A binder that meets its target along exposed β-strand surface faces a twofold chemical problem. Backbone groups that give up water need new hydrogen-bond partners, and the side chains around them must fit a mixture of greasy and charged neighbours. Here the target was subunit 8B of DNA-directed RNA polymerases II, IV and V from Solanaceae, and the binder was a 63-residue miniprotein.

Target sequence: MDAFHFDEIIKVLKVDADGKKYDKVSRIEAESSDGATSFQLDIHSELYPMKRKELYRMVISTSLHMDGSAATSYPPEGKSLADKFEYIVHGLVYKVSMDGSGPDKKVVVYVSFGGLQLMLKSDPLKAQKFKLDQKLFLLLRKMVK

Starting binder: MSRFEFRFEANGRRLRIEIDLDTGSIDFRIDPDMYIRLNLKKDPEEMLDLLRKMLDYALSIVR

The two are predicted to dock like this:
């Protein structure tokens, strides 16, 4: 799916590990279930609280269309991908960098959702679809069990 | 009617909040760069409490 840049189950590892900097925002540290991708995600803790050890399906996509077709500026009328998730934010890739060198290097992608940050760190192949100045949706749904 | 929309402008930024009590969803937008949608399927009383929290958050951003 060209529009889906990421679609994995993630596990919350830490919540506000370095203490709270802002009253209503939590910094979440999480990783994908295969361990290949790690995240720092700012979330509005009163609107969508996330707890340590919880599992979520995380999708990062350029489109809210169910079939991954071309993005629009607005959610489509009728069924959309957003209807299957609990928390949906729209943001912009503002930095893409490399961490390390050689075969163990990682790509670090930074996305801003209106000032709330996502930092995603993964293998170059897994992160290859992320481009500077790209607009993306982040979608979360809590997994039961 | 169980769908409500609020539009206003503060400090040169346009705000839009849409709440749908039938689906339990709330959509929050501050131009040009803020968009949050919540689909939590809460009852109407809980959805109104969520609206209050979204308004508090909006005020914290536009100040």

All structures and binding changes described here were computational predictions, not experimental observations. In the starting model, the binder's fourth strand paired with target residues E86 to H90, and its helix lay against target H44 and L47. Each step mutated the best design so far. Residues belong to the binder unless assigned to the target.

## Step 1: R29K, L38N, L40M and Y57F

With R29K, L38N, L40M and Y57F, the predicted grip on the target loosened sharply. Originally, strand residue L38 had rested on target L47 and Y87, loop residue L40 on target Y48 and E86, and helix residue Y57 on target H44, while R29 grazed target Y74. The variant could not be placed reliably. A polar amide at 38 may have suited its greasy surroundings poorly, although no mutation was isolated.

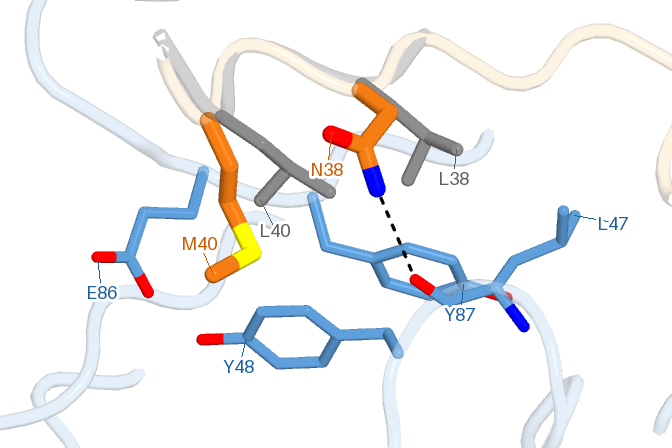
L38N and L40M beside target L47, Y48, E86 and Y87, with old side chains gray, new ones orange and target residues blue. The close-ups each come from a single predicted structure, whose polar contacts are dashed; the text follows the consensus of the predictions, so the two can differ.

## Step 2: D33N, Y35L, L38M and M54I

If D33N, Y35L, L38M and M54I were made, the model indicated, binding would be severely compromised. Y35 had lain against target V89 and H90, L38 and M54 had shared target L47, and D33 had made only glancing contact. No dependable complex emerged. Since the replacements at 38 and 54 stayed hydrophobic, shape may have mattered as well as greasiness.

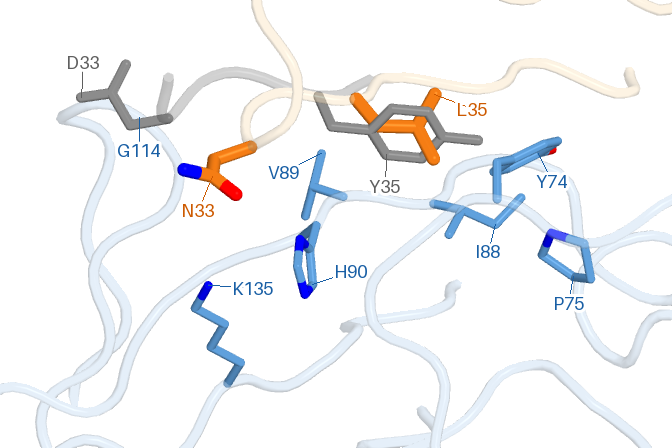
Y35L and D33N near target V89, H90, G114 and K135.

## Step 3: Y35V

Here Y35V raised predicted binding, and it was carried forward. Valine gave up the ring's packing against target V89 and H90 but kept the backbone hydrogen bond to the latter. Neighbouring M34 left target G114 for target I88, V89 and F137. The β-branched valine, which favors strand geometry, may have helped seat that methionine on a richer hydrophobic surface.

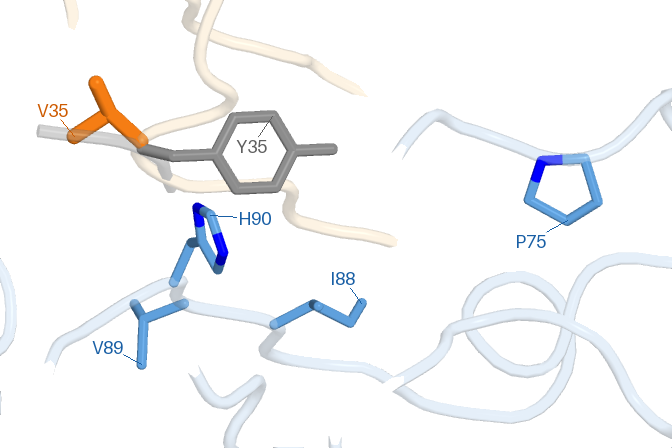
Y35V with target P75, I88, V89 and H90.

## Step 4: M34H, I36M, L38V and L40V

The variant combining M34H, I36M, L38V and L40V was expected to bind far less strongly than the Y35V design. These positions had covered a largely hydrophobic stretch including target F137, V89, Y87, L47 and Y48, and the model now found no convincing arrangement. A more polar histidine and two shorter side chains plausibly thinned that cover, but individual effects were inseparable.

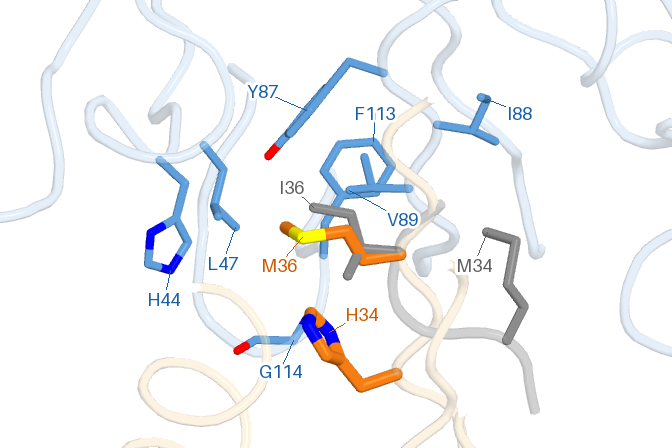
I36M and M34H among target L47, Y87, I88 and V89.

## Step 5: R29F, M34I, R37Y and M54L

Per the model, binding after R29F, M34I, R37Y and M54L moved steeply downward. I34 lost the methionine's hold on target I88, V89 and F137, and I36 parted from target Y87. Y37 lay against target Y74 and I88 but could not replace the salt bridge to target D83. Positions 29 and 54 kept their partners, so the fourth strand was the likelier source of harm.

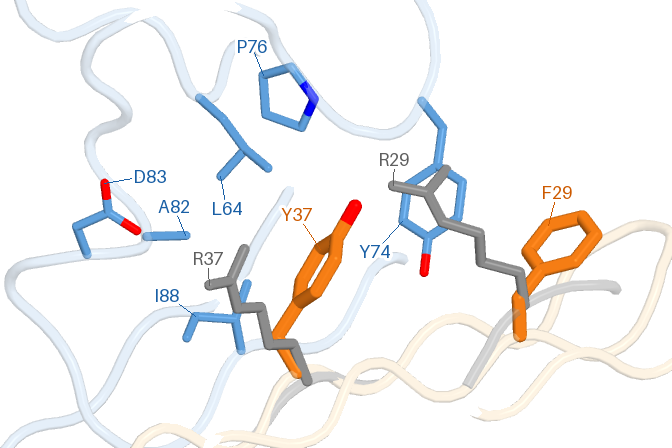
R37Y and R29F near target Y74, D83 and I88.

## Step 6: L59E

The modelled grip of the L59E variant neither tightened nor loosened appreciably, and the mutation was not kept. Neither side chain at this helix position engaged the target consistently, which probably explains the tolerance. A new hydrogen bond from R37 to target Y74 brought no evident benefit.

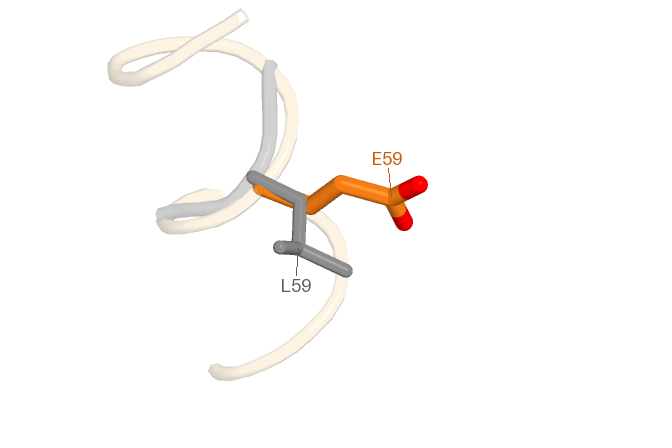
L59E, with no target residue close enough to be drawn.

## Step 7: V35N, L38I, D56N and Y57L

Making V35N, L38I, D56N and Y57L was predicted to compromise binding badly. N35 lost the backbone bond to target H90, and M34 came off its hydrophobic patch. I38 retained target Y87 but not target L47. On the helix, L57 still met target H44, while N56 lost a faint contact with target K24. Asparagine, a poor strand former, may have frayed the pairing.

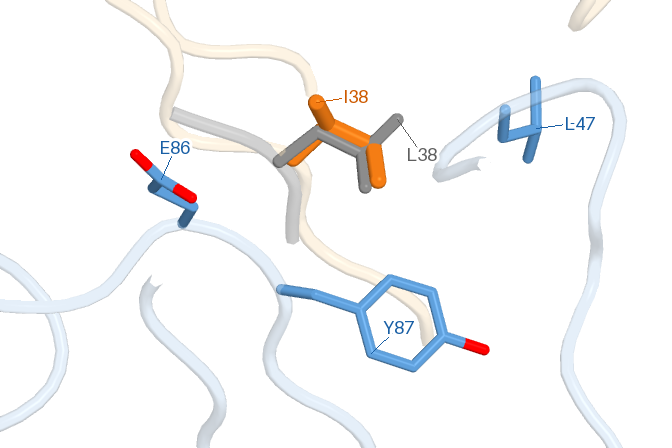
L38I with target L47, E86 and Y87.

## Step 8: R37S

On its own, R37S lowered computed binding greatly. Serine preserved both the backbone bond and the packing with target I88, but the salt bridge to target D83 vanished. A new hydrogen bond from N39 to that aspartate's backbone did not compensate. Arginine's reach and positive charge therefore appeared valuable in the middle of the strand.

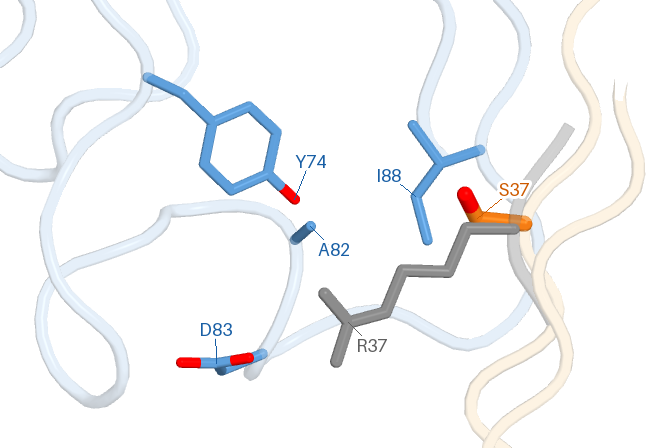
R37S with target Y74, A82, D83 and I88.

## Step 9: R29L and N39H

The variant with R29L and N39H was predicted to bind much less strongly. R29 had leaned on target Y74, while N39 had hydrogen-bonded to the backbone of target A82, F85 and E86. No trustworthy placement remained. A histidine ring probably could not reproduce the compact amide's bonding geometry, though R29L may have contributed.

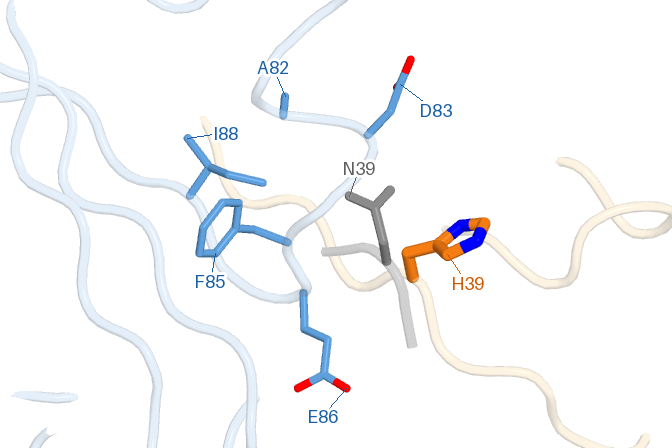
N39H near target A82, F85 and E86.

## Step 10: D56A

Relative to the best design so far, modelled binding after D56A moved neither clearly up nor down. The helix aspartate had only brushed target K24, so its removal presumably cost little. Although I36 picked up target H44, the design bearing only Y35V was retained.

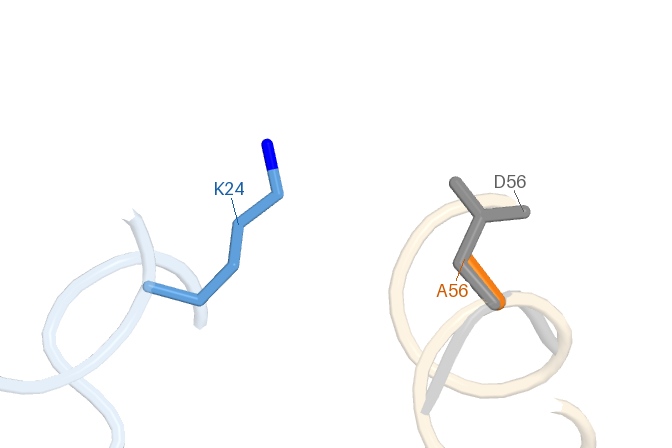
D56A beside target K24.

## Step 11: I36M and D43S

With I36M and D43S, the predicted grip tightened, and both joined Y35V in the best design so far. M36 kept target Y87 and V89 and also reached target L47, as a longer, flexible side chain can. Elsewhere, D56 formed a salt bridge with target K24. Loop position 43 had no lasting contact before or after, making methionine the easier explanation, though its effect was not isolated.

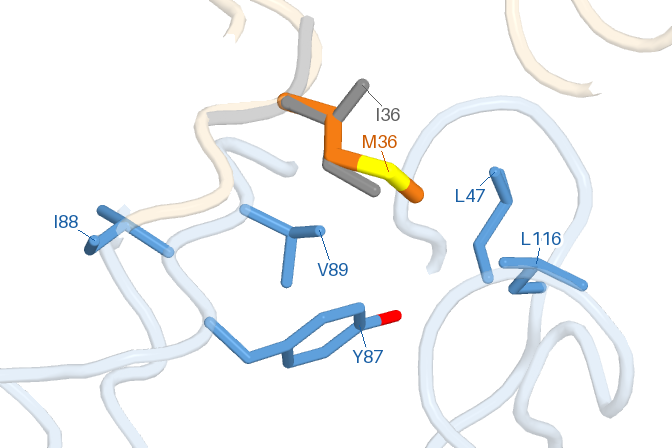
I36M among target L47, Y87, V89 and L116.

## Step 12: M36Y

If M36Y were made, binding would be expected to suffer heavily. Methionine had fitted among target L47, Y87 and V89, whereas the tyrosine variant had no well-defined bound structure. The space apparently accepted aliphatic chains more readily than a broad, rigid ring bearing a hydroxyl.

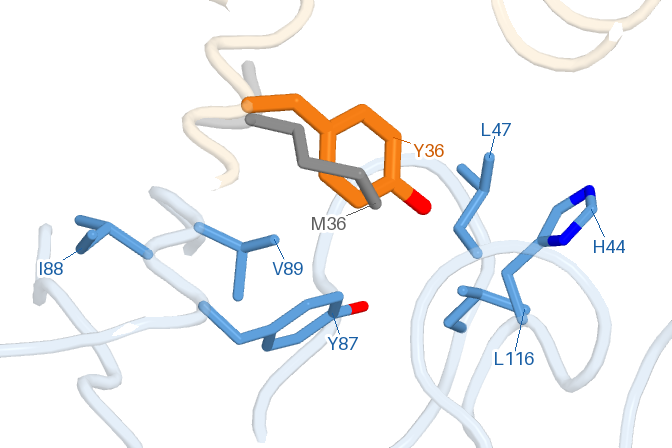
M36Y among target H44, L47, Y87 and V89.

## Step 13: M34R and K53W

Together, M34R and K53W lowered predicted binding drastically. M34 had occupied the patch of target I88, V89 and F137, and helix residue K53 had lain against target E46. The new contacts could not be established. Placing charge on a greasy surface and removing a lysine from beside a glutamate were both plausible costs.

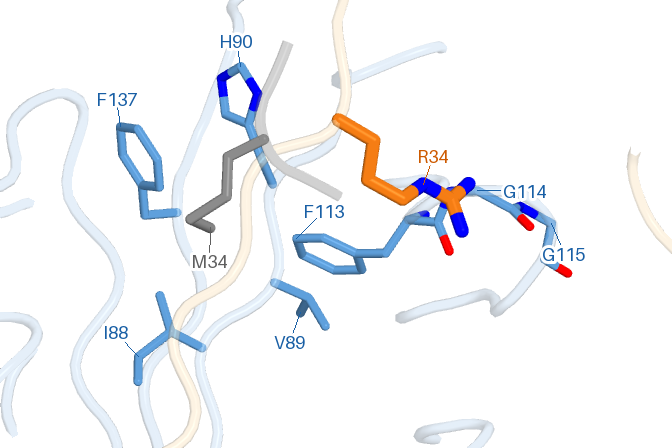
M34R, laid onto the earlier design's pose, near target I88, V89 and F137.

## Step 14: L50F and D56S

The variant with L50F and D56S was computed to bind less strongly. F50 still touched target L47, as K53 now did, but M54 lost that contact and L40 left target Y48 and E86. S56 gave up the salt bridge to target K24. The bulkier ring may have displaced its neighbours, an effect that could not be separated from the lost charge pair.

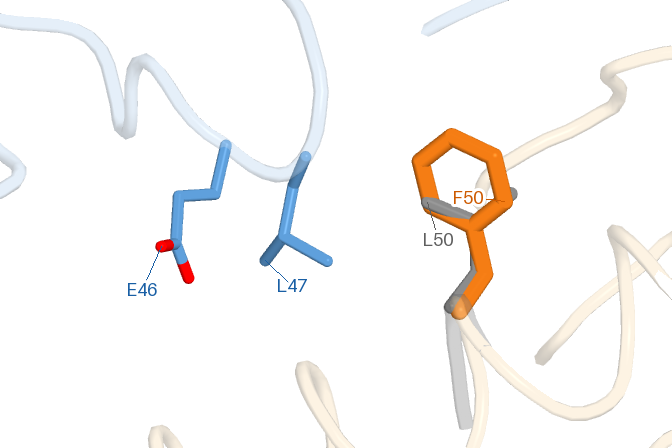
L50F beside target E46 and L47.

## Step 15: R29L and Y57Q

In the model, R29L and Y57Q sent binding far downward. Y57 had covered target H44 and L47; glutamine held only the histidine, adding a hydrogen bond to it. M54 also lost target L47. New packing of L29, M36 and K53 on target Y74, H44 and L47, respectively, did not compensate. Lost aromatic cover may have mattered, but R29L was never tested alone.

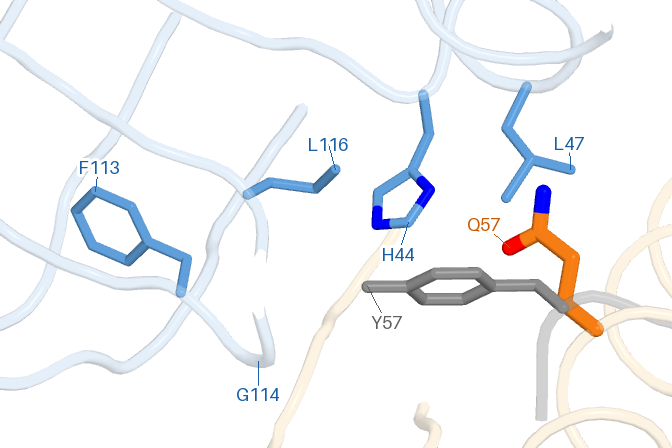
Y57Q near target H44, L47 and F113.

## Step 16: M34T, M36G, L40I and L50I

The computed grip loosened greatly with M34T, M36G, L40I and L50I. The methionines had spanned the target's surface from F137 to L47, while L40 and L50 had met target Y48 and L47, respectively. The model settled on no credible complex. Threonine and glycine probably removed too much hydrophobic bulk, and glycine may also have destabilized the strand.

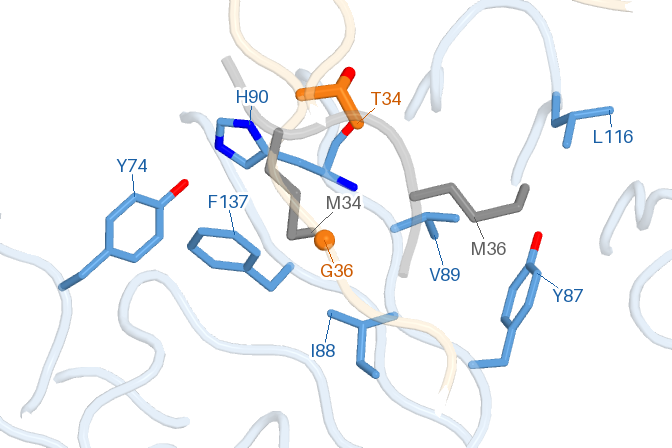
M34T and M36G, laid onto the earlier design's pose, near target Y87, I88, V89 and F137.

## Step 17: M34R, R37L, L40D and L50M

Introducing M34R, R37L, L40D and L50M was expected to impair binding severely. Charges replaced the hydrophobic groups facing target V89 and Y48, leucine removed the partner of target D83, and the side chain at 50, against target L47, changed shape. With the bound arrangement uncertain, any of these could have contributed.

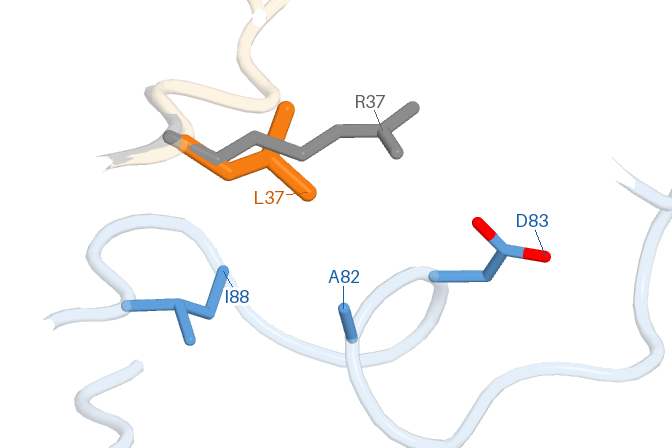
R37L with target A82, D83 and I88.

## Step 18: D33N and L38Q

Here D33N and L38Q lowered modelled binding by a wide margin. D33 had by now formed a salt bridge with target K135, and L38 still rested on target L47 and Y87. The variant yielded no reliable complex, consistent with a neutralized charge pair, an amide on a hydrophobic surface, or both.

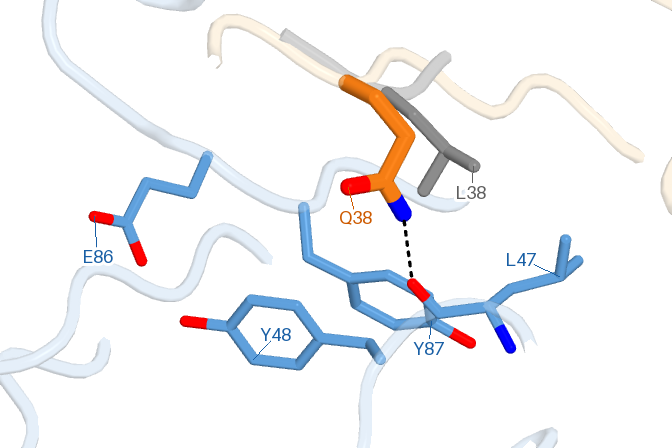
L38Q with target L47, Y48, E86 and Y87.

## Step 19: L15V, D33E, S60E and I61L

The variant with L15V, D33E, S60E and I61L was predicted to bind more strongly, and all four were kept. E33 preserved the salt bridge to target K135. On the helix, E60 took over target K24 from D56, where serine had made no regular contact, and Y57 lost target L47. V15 stayed out of the interface, and position 61 still skimmed target G114. The glutamates may have reached the lysines more comfortably, but the contacts did not clearly explain the gain.

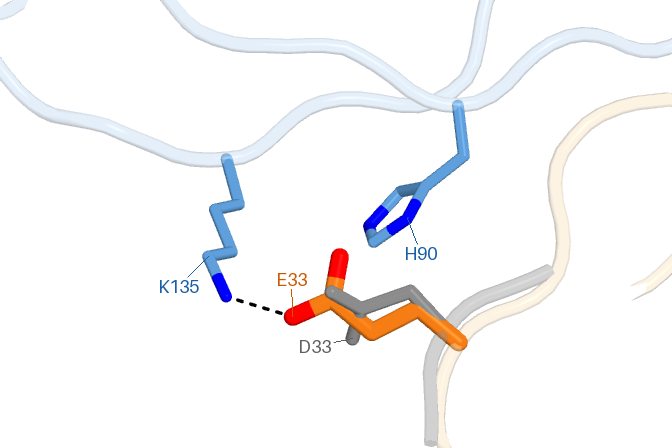
D33E beside target H90 and K135.

## What the target asked of a binder

The best design overall carried L15V, D33E, Y35V, I36M, D43S, S60E and I61L, and its predicted binding was far better than that of the starting design.

Final binder: MSRFEFRFEANGRRVRIEIDLDTGSIDFRIDPEMVMRLNLKKSPEEMLDLLRKMLDYALELVR

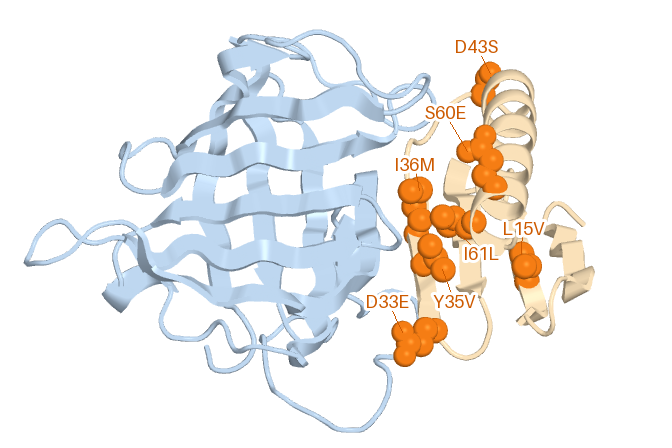
The final complex, with the target pale blue, the binder pale orange and side chains that differ from the start as orange spheres.

The predictions favored a strand paired through binder positions 35, 37 and 39 with the backbone of target H90, I88 and E86. Valine suited 35 better than tyrosine. Asparagine at 39 added bonds to the backbone of target A82 and F85. Arginine was preferred at 37, although its salt bridge to target D83 was not among the final model's contacts.

Hydrophobic packing rested on flexible methionines at 34, against target I88, V89 and F137, and at 36, against target L47, Y87 and V89, followed by leucines at 38 and 40. From the helix, L50 and M54 covered target L47, K53 met target E46, and Y57 met target H44. At the margins, the favored design set glutamates at 33 and 60 opposite target K135 and K24, whereas single mutations at 56 and 59 made little difference.

The clearest things to avoid, each tested alone, were tyrosine at 36 and serine at 37. The predictions also disfavored designs with polar, charged or shortened side chains at 34, 38 and 40, though that evidence came only from combined mutations. Such evidence called for caution, since I36M appeared in both a much poorer variant and an improved one.